The target is PTS lactose/cellobiose transporter subunit IIA from Clostridium.

Target sequence: MAKDLMEMEGLIFEIIAHTGEARGYVFDALKAAKEGDFEKAKELMEKSEEESRIAHNVQTKLIQEEINGEGVQINMLLVHAQDQIMTAMSEQYLVAQMIELYKEMRGVK

Starting minibinder sequence: MSSFPDEVRVIFLELLEDAREQGLSVEEQADIAEAIVSAVDDAIALVEENGDDADGDALVYALESVRDAMETEVERLREEDARERRRSQ

Modelled complex:
Amino acid sequence: MAKDLMEMEGLIFEIIAHTGEARGYVFDALKAAKEGDFEKAKELMEKSEEESRIAHNVQTKLIQEEINGEGVQINMLLVHAQDQIMTAMSEQYLVAQMIELYKEMRGVK
Amino acid sequence: MSSFPDEVRVIFLELLEDAREQGLSVEEQADIAEAIVSAVDDAIALVEENGDDADGDALVYALESVRDAMETEVERLREEDARERRRSQ
């Protein structure tokens, strides 16, 4: 039980770490698009989406495994990790729209 | 709290300046600013759909600040566009 709880905490922190990477990549992609380097922006967006996919896969495994018996701290930490995934997806959506606007402006008409 | 919303605000304003430097019309600049507002509203809605907690609330607050700044730019550009149309008549 205590060992299993530590493993679950580790997976939850893995979600947070991968989501942090995804958010870093999307920010870098936006900066690349601002500079007109749309090939780099695309590559960074793909890296961001890959990190989000990894985080989502871990989240899915945790949800499929029953976690309602691990206590309040684990549930609140998982909710936080889920919020981070959704935050990253929202940022990815916004940045994707901005990259398209930069493309339109810079003659990738 | 991430630095992302602050950086995004700066980049949005620079995107509009880039549009002006590339010769886009004031109407086109206003259309871009409105597209940004719409995208930020969509991002806020996605965050709010994920539930209420301190991290989500802070992100919404920051995104609302970006949206408000861009709404101010839309208003300015629409007024400038109206002045240009009057001068060209």

All structures and substitution effects described here are inferred from computational predictions, not measured.

Candidate 1 changes binder leucine 46 to methionine in helix 2. The starting design, which is the template until a candidate improves on it, has no reliable placement on the target. After this substitution, the binder is predicted to bind as before, and the template stands. Met46 is modelled against target Met89 and Tyr93, which apparently is not enough here.

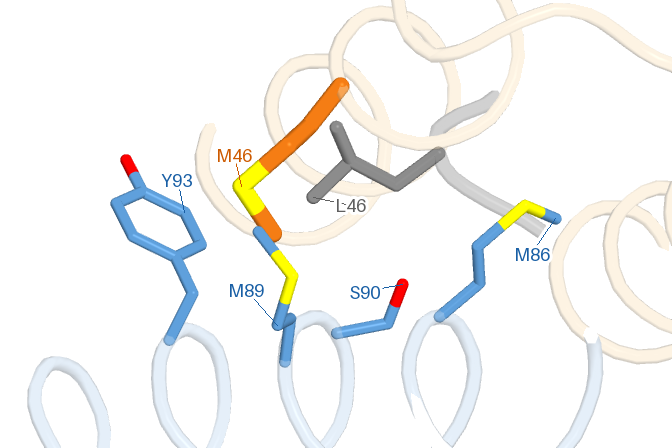
Leucine 46 to methionine, with the old side chain in gray, the new one in orange, and target Met86, Met89, Ser90 and Tyr93 in blue. Dashes in these pictures mark polar contacts in a single prediction; the discussion ignores those that don't recur across predictions.

Candidate 2 changes valine 8 to isoleucine in helix 1, where the template's contacts are likewise undefined. The substitution reads as a predicted gain for binding and is carried forward. Ile8 rests against target Met98, and its extra methyl group may help seat the helix on a nonpolar surface.

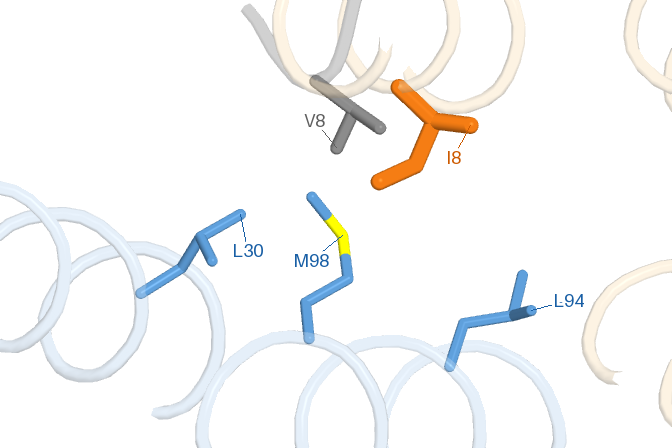
Valine 8 to isoleucine, with target Leu30, Leu94 and Met98.

Candidate 3 changes aspartate 18 to tryptophan in helix 1, where the aspartate grazes target Lys34, Tyr102 and Met105. The computed outcome is a large loss of binding, and Asp18 stays. The binder no longer adopts a reliable position, perhaps because the bulky indole fits poorly where a small acid sat.

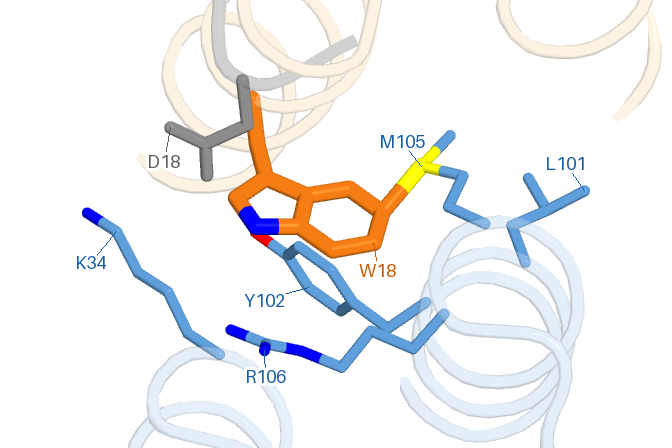
Aspartate 18 to tryptophan, with target Lys34, Tyr102 and Met105.

Candidate 4 changes alanine 19 to serine in helix 1 and leucine 63 to alanine in helix 3. Ala19 lies against target Met105, while Leu63 brushes target Leu94. After both substitutions, the binder is expected to bind far more loosely, and neither is kept. Its placement becomes uncertain. Both changes reduce nonpolar character, but their effects cannot be separated.

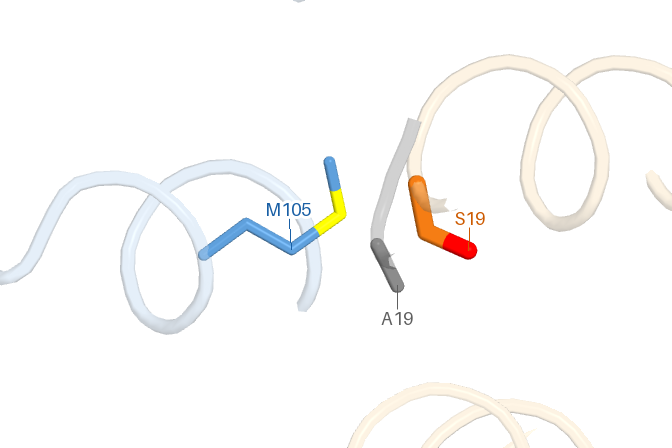
Alanine 19 to serine, with target Met105.

Candidate 5 changes glutamine 22 to glutamate in helix 1, a position in marginal contact with target Met105 and Arg106. This amounts to a modelled gain for binding and enters the template. Glu22 forms a salt bridge with target Arg106, and both it and binder Leu24 settle against target Met105. The charge pair plausibly secures this end of the helix.

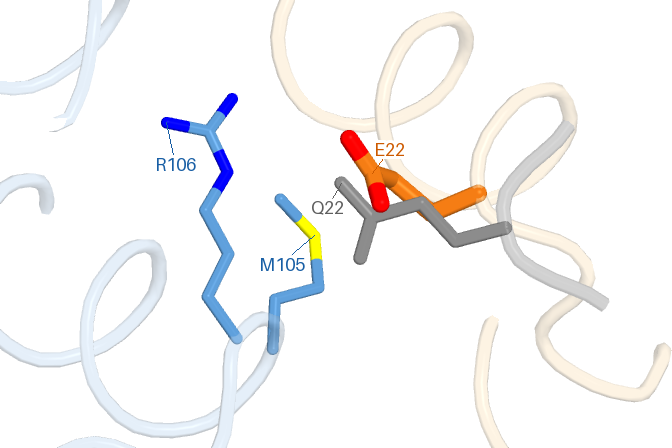
Glutamine 22 to glutamate, with target Met105 and Arg106.

Candidate 6 changes aspartate 18 to phenylalanine and, in helix 2, alanine 39 to glutamine. Asp18 now hydrogen-bonds to target Tyr102 and lies against it and Met105, while Ala39 meets target Gln97. The predicted outcome is a large loss of binding, and the pair is discarded. No dependable arrangement emerges. The tryptophan result casts suspicion on replacing Asp18 with an aromatic ring, although Gln39 may contribute.

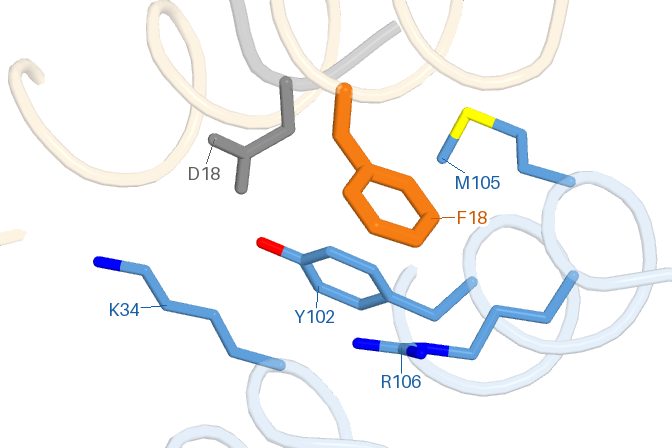
Aspartate 18 to phenylalanine, with target Lys34, Tyr102 and Met105.

Candidate 7 changes phenylalanine 12 to tyrosine in helix 1, where the ring contacts target Met98. After the substitution, the binder is predicted to bind more loosely, so Phe12 remains. Tyr12 keeps that contact and binder Phe4 and Ile8 gain packing, but binder Leu24 leaves target Met105. The hydroxyl may suit this nonpolar patch poorly and shift the helix.

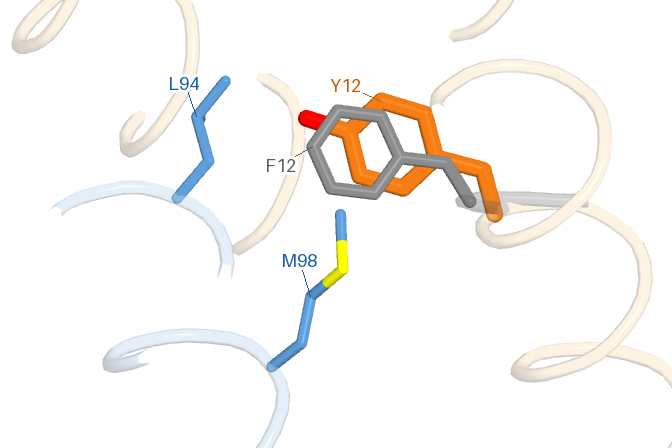
Phenylalanine 12 to tyrosine, with target Leu94 and Met98.

Candidate 8 changes leucine 63 to glutamine, at a site that lightly touches target Ser90 and Leu94. This registers as a computed loss for binding and is dropped. Gln63 hydrogen-bonds to target Ser90, but binder Leu59 loses target Met86 and binder Asp53 nears the similarly charged target Asp83. The new bond seemingly fails to offset these costs.

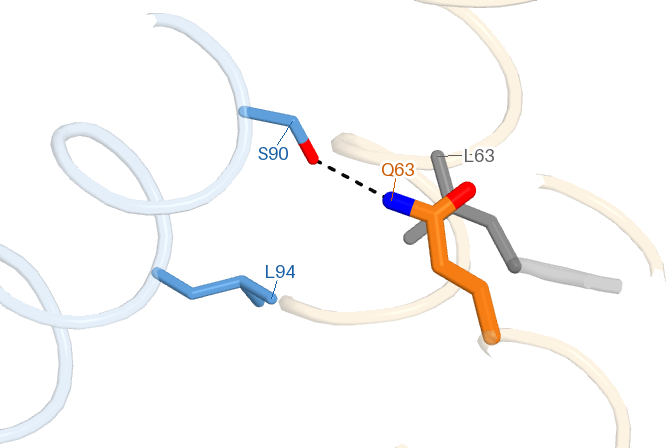
Leucine 63 to glutamine, with target Ser90 and Leu94.

Candidate 9 changes glutamate 7 to arginine in helix 1, where the glutamate has no persistent target contact. The predicted outcome is a gain in binding, and Arg7 joins the template. It lies against target Phe27, while binder Phe12 gains target Leu94. Arginine's long chain and flat, positive tip probably suit the aromatic ring.

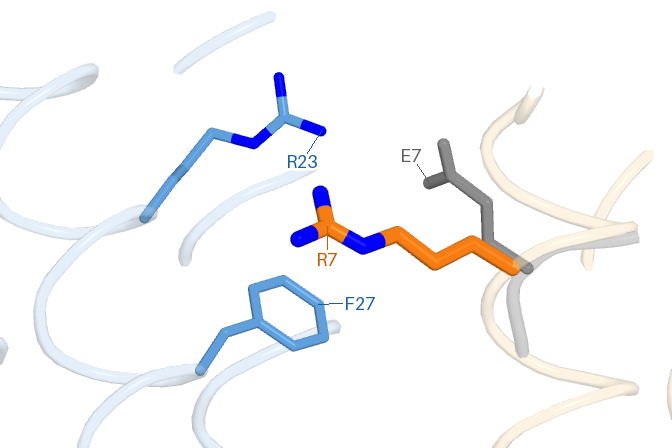
Glutamate 7 to arginine, with target Arg23 and Phe27.

Candidate 10 changes isoleucine 36 to leucine and leucine 46 to methionine, both in helix 2. Ile36 skims target Leu101, and Leu46 contacts target Met89. After these substitutions, the binder is expected to bind more tightly, and both are retained. Leu36 engages target Leu101 more fully, Met46 adds target Tyr93, and binder Ala19 meets target Met105. Closer nonpolar fit is the likely cause. Met46 made no difference in the starting design, but neither substitution is isolated in this template.

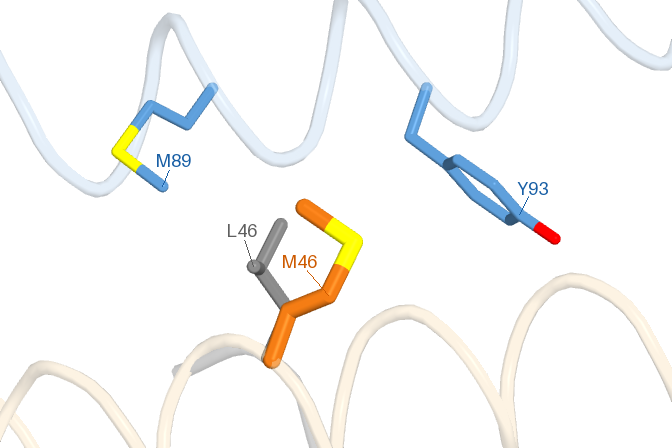
Leucine 46 to methionine, with target Met89 and Tyr93.

Candidate 11 changes isoleucine 32 to valine in helix 2 and aspartate 55 to glutamate in helix 3. Ile32 rests on target Met105, and Asp55 just reaches target Val79 and Asp83. The pair appears to be a non-event for predicted binding and is not adopted. Val32 only grazes target Leu101, and binder Ala19 and Glu22 lose target Met105. Glu55 packs against target Val79 and Asp83, possibly compensating despite the like charges.

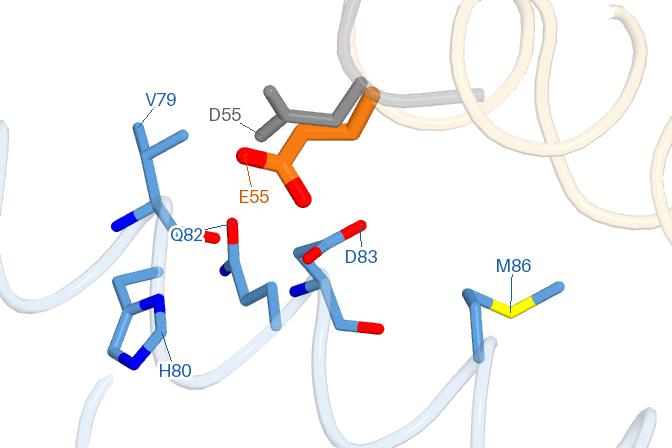
Aspartate 55 to glutamate, with target Val79 and Asp83.

Candidate 12 changes leucine 59 to methionine in helix 3, where the leucine contacts target Met86. The modelled outcome is no real change in binding, and Leu59 stays. Met59 additionally reaches target Thr87, but binder Asp55 approaches target Asp83, and repulsion may cancel any benefit.

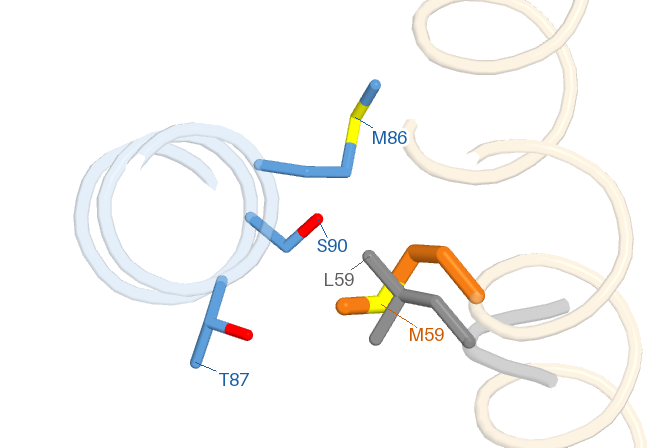
Leucine 59 to methionine, with target Met86, Thr87 and Ser90.

Candidate 13 changes valine 47 to alanine in helix 2 and leucine 63 to phenylalanine. Val47 sits against target Met86, while Leu63 brushes target Ser90 and Leu94. After both substitutions, the binder is predicted to bind more loosely, and the template stands. Phe63 makes fuller contact with the same partners, but Ala47 scarcely reaches target Met86. Binder Ala19 and Glu22 lose target Met105, and binder Asp55 nears target Asp83. Either size change could unsettle the fit.

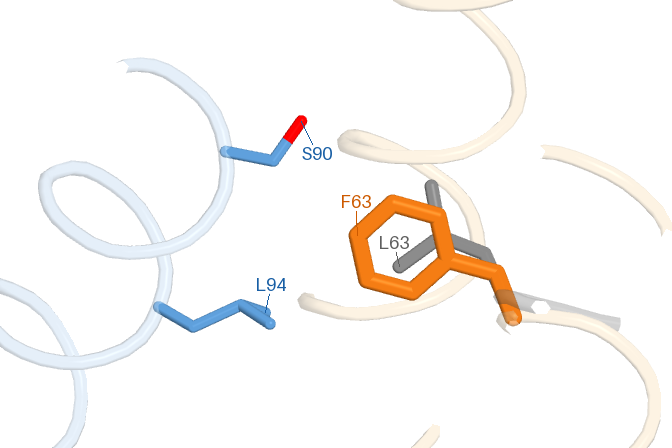
Leucine 63 to phenylalanine, with target Ser90 and Leu94.

Candidate 14 changes isoleucine 11 to serine in helix 1, where the isoleucine contacts target Phe27, Leu30 and Met98. This reads as neutral for computed binding and is not kept. Ser11 retains only target Met98, and binder Phe12 loses target Leu94. In possible compensation, binder Ile8 gains target Phe27, and binder Arg7 no longer sits near the positive target Arg23.

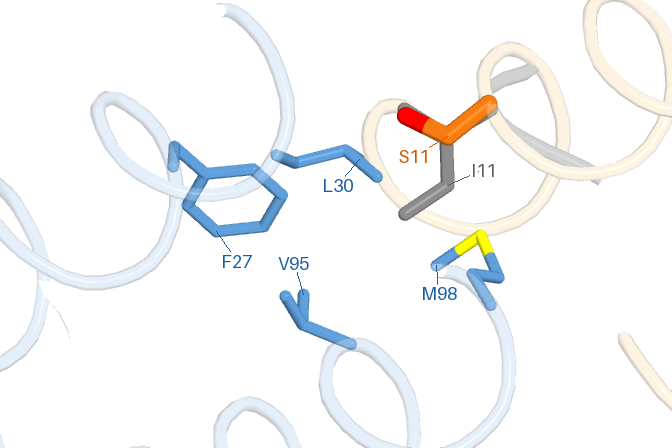
Isoleucine 11 to serine, with target Phe27, Leu30 and Met98.

Candidate 15 changes alanine 39 to tyrosine, at the helix 2 contact with target Gln97. The predicted outcome is no real change in binding, so Ala39 remains. Tyr39 touches target Gln97 and Leu101, while binder Ala35 and Leu36 lose their packing on that leucine. The ring seems merely to replace its neighbours' contacts.

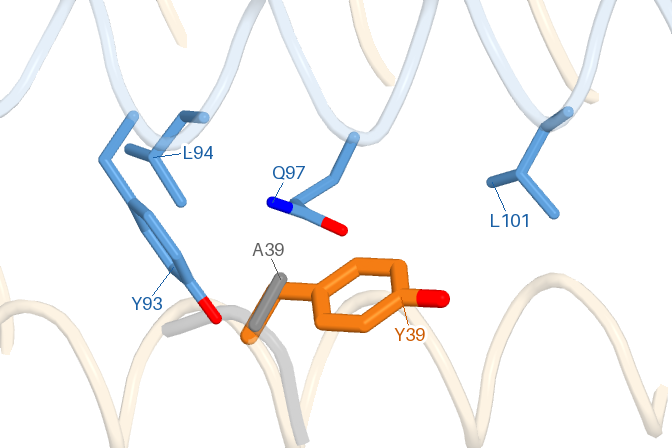
Alanine 39 to tyrosine, with target Gln97 and Leu101.

Candidate 16 changes isoleucine 8 to leucine and, in a loop, glycine 51 to serine. Ile8 now lies on target Leu94, and Gly51 grazes target Met86. After these substitutions, the binder is expected to bind as before, and neither is adopted. Leu8 preserves its contact, and Ser51 finds no lasting partner. Binder Leu15 replaces Glu22 against target Met105, suggesting an even exchange.

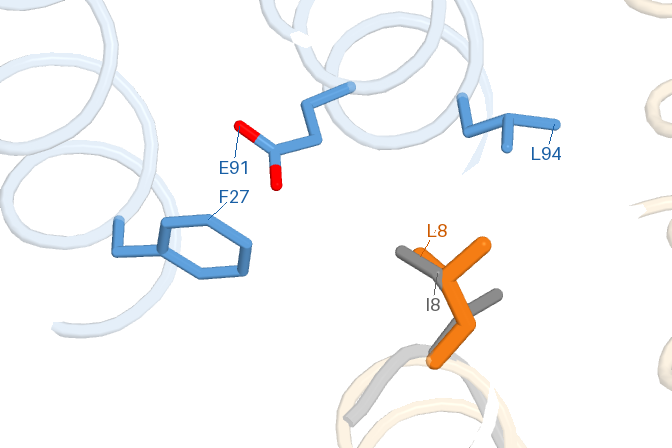
Isoleucine 8 to leucine, with target Phe27, Glu91 and Leu94.

The best design is candidate 10, which carries Arg7, Ile8, Glu22, Leu36 and Met46. It has a confidently modelled interface and is predicted to bind far better than the starting design.

Final sequence: MSSFPDRIRVIFLELLEDAREEGLSVEEQADIAEALVSAVDDAIAMVEENGDDADGDALVYALESVRDAMETEVERLREEDARERRRSQ

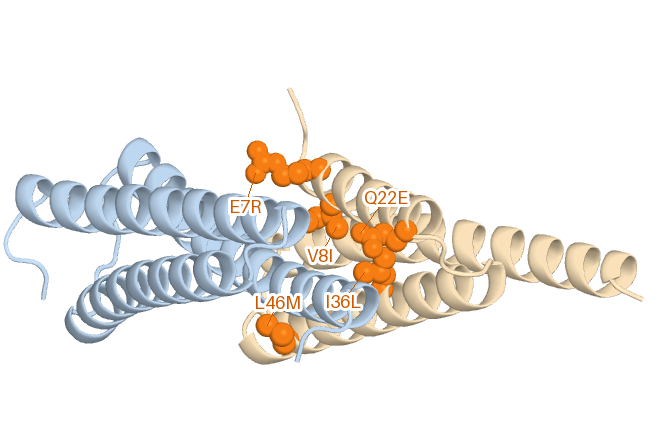
The final complex, with the target in pale blue, the binder in pale orange and the substituted side chains as orange spheres.

The predictions favor a binder that covers the target's nonpolar helical surface with well-fitted hydrophobic side chains. On binder helix 1, Ile8, Ile11, Phe12 and Leu15 together cover target Phe27, Leu30, Leu94, Met98 and Leu101. On helix 2, Leu36 meets target Leu101 and Met46 meets target Met89 and Tyr93. Binder Val47 and Leu59 share target Met86, while binder Ala19, Leu24 and Ile32 gather around target Met105.

Charged binder residues are favored where they have specific partners: Glu22 with target Arg106, Asp18 with target Tyr102, and Arg7 with target Phe27. Binder Glu14 also pairs with target Lys34, although its contribution is untested. Position 11 tolerates serine and position 39 tolerates tyrosine, without benefit.

The predictions disfavor aromatic bulk at binder position 18, tyrosine at 12 and glutamine at 63. Alanine or phenylalanine at 63, serine at 19, glutamine at 39 and alanine at 47 also warrant caution, although each appears only in a pair. Added contacts tend not to improve predicted binding when they displace existing packing or bring a binder acid close to target Asp83.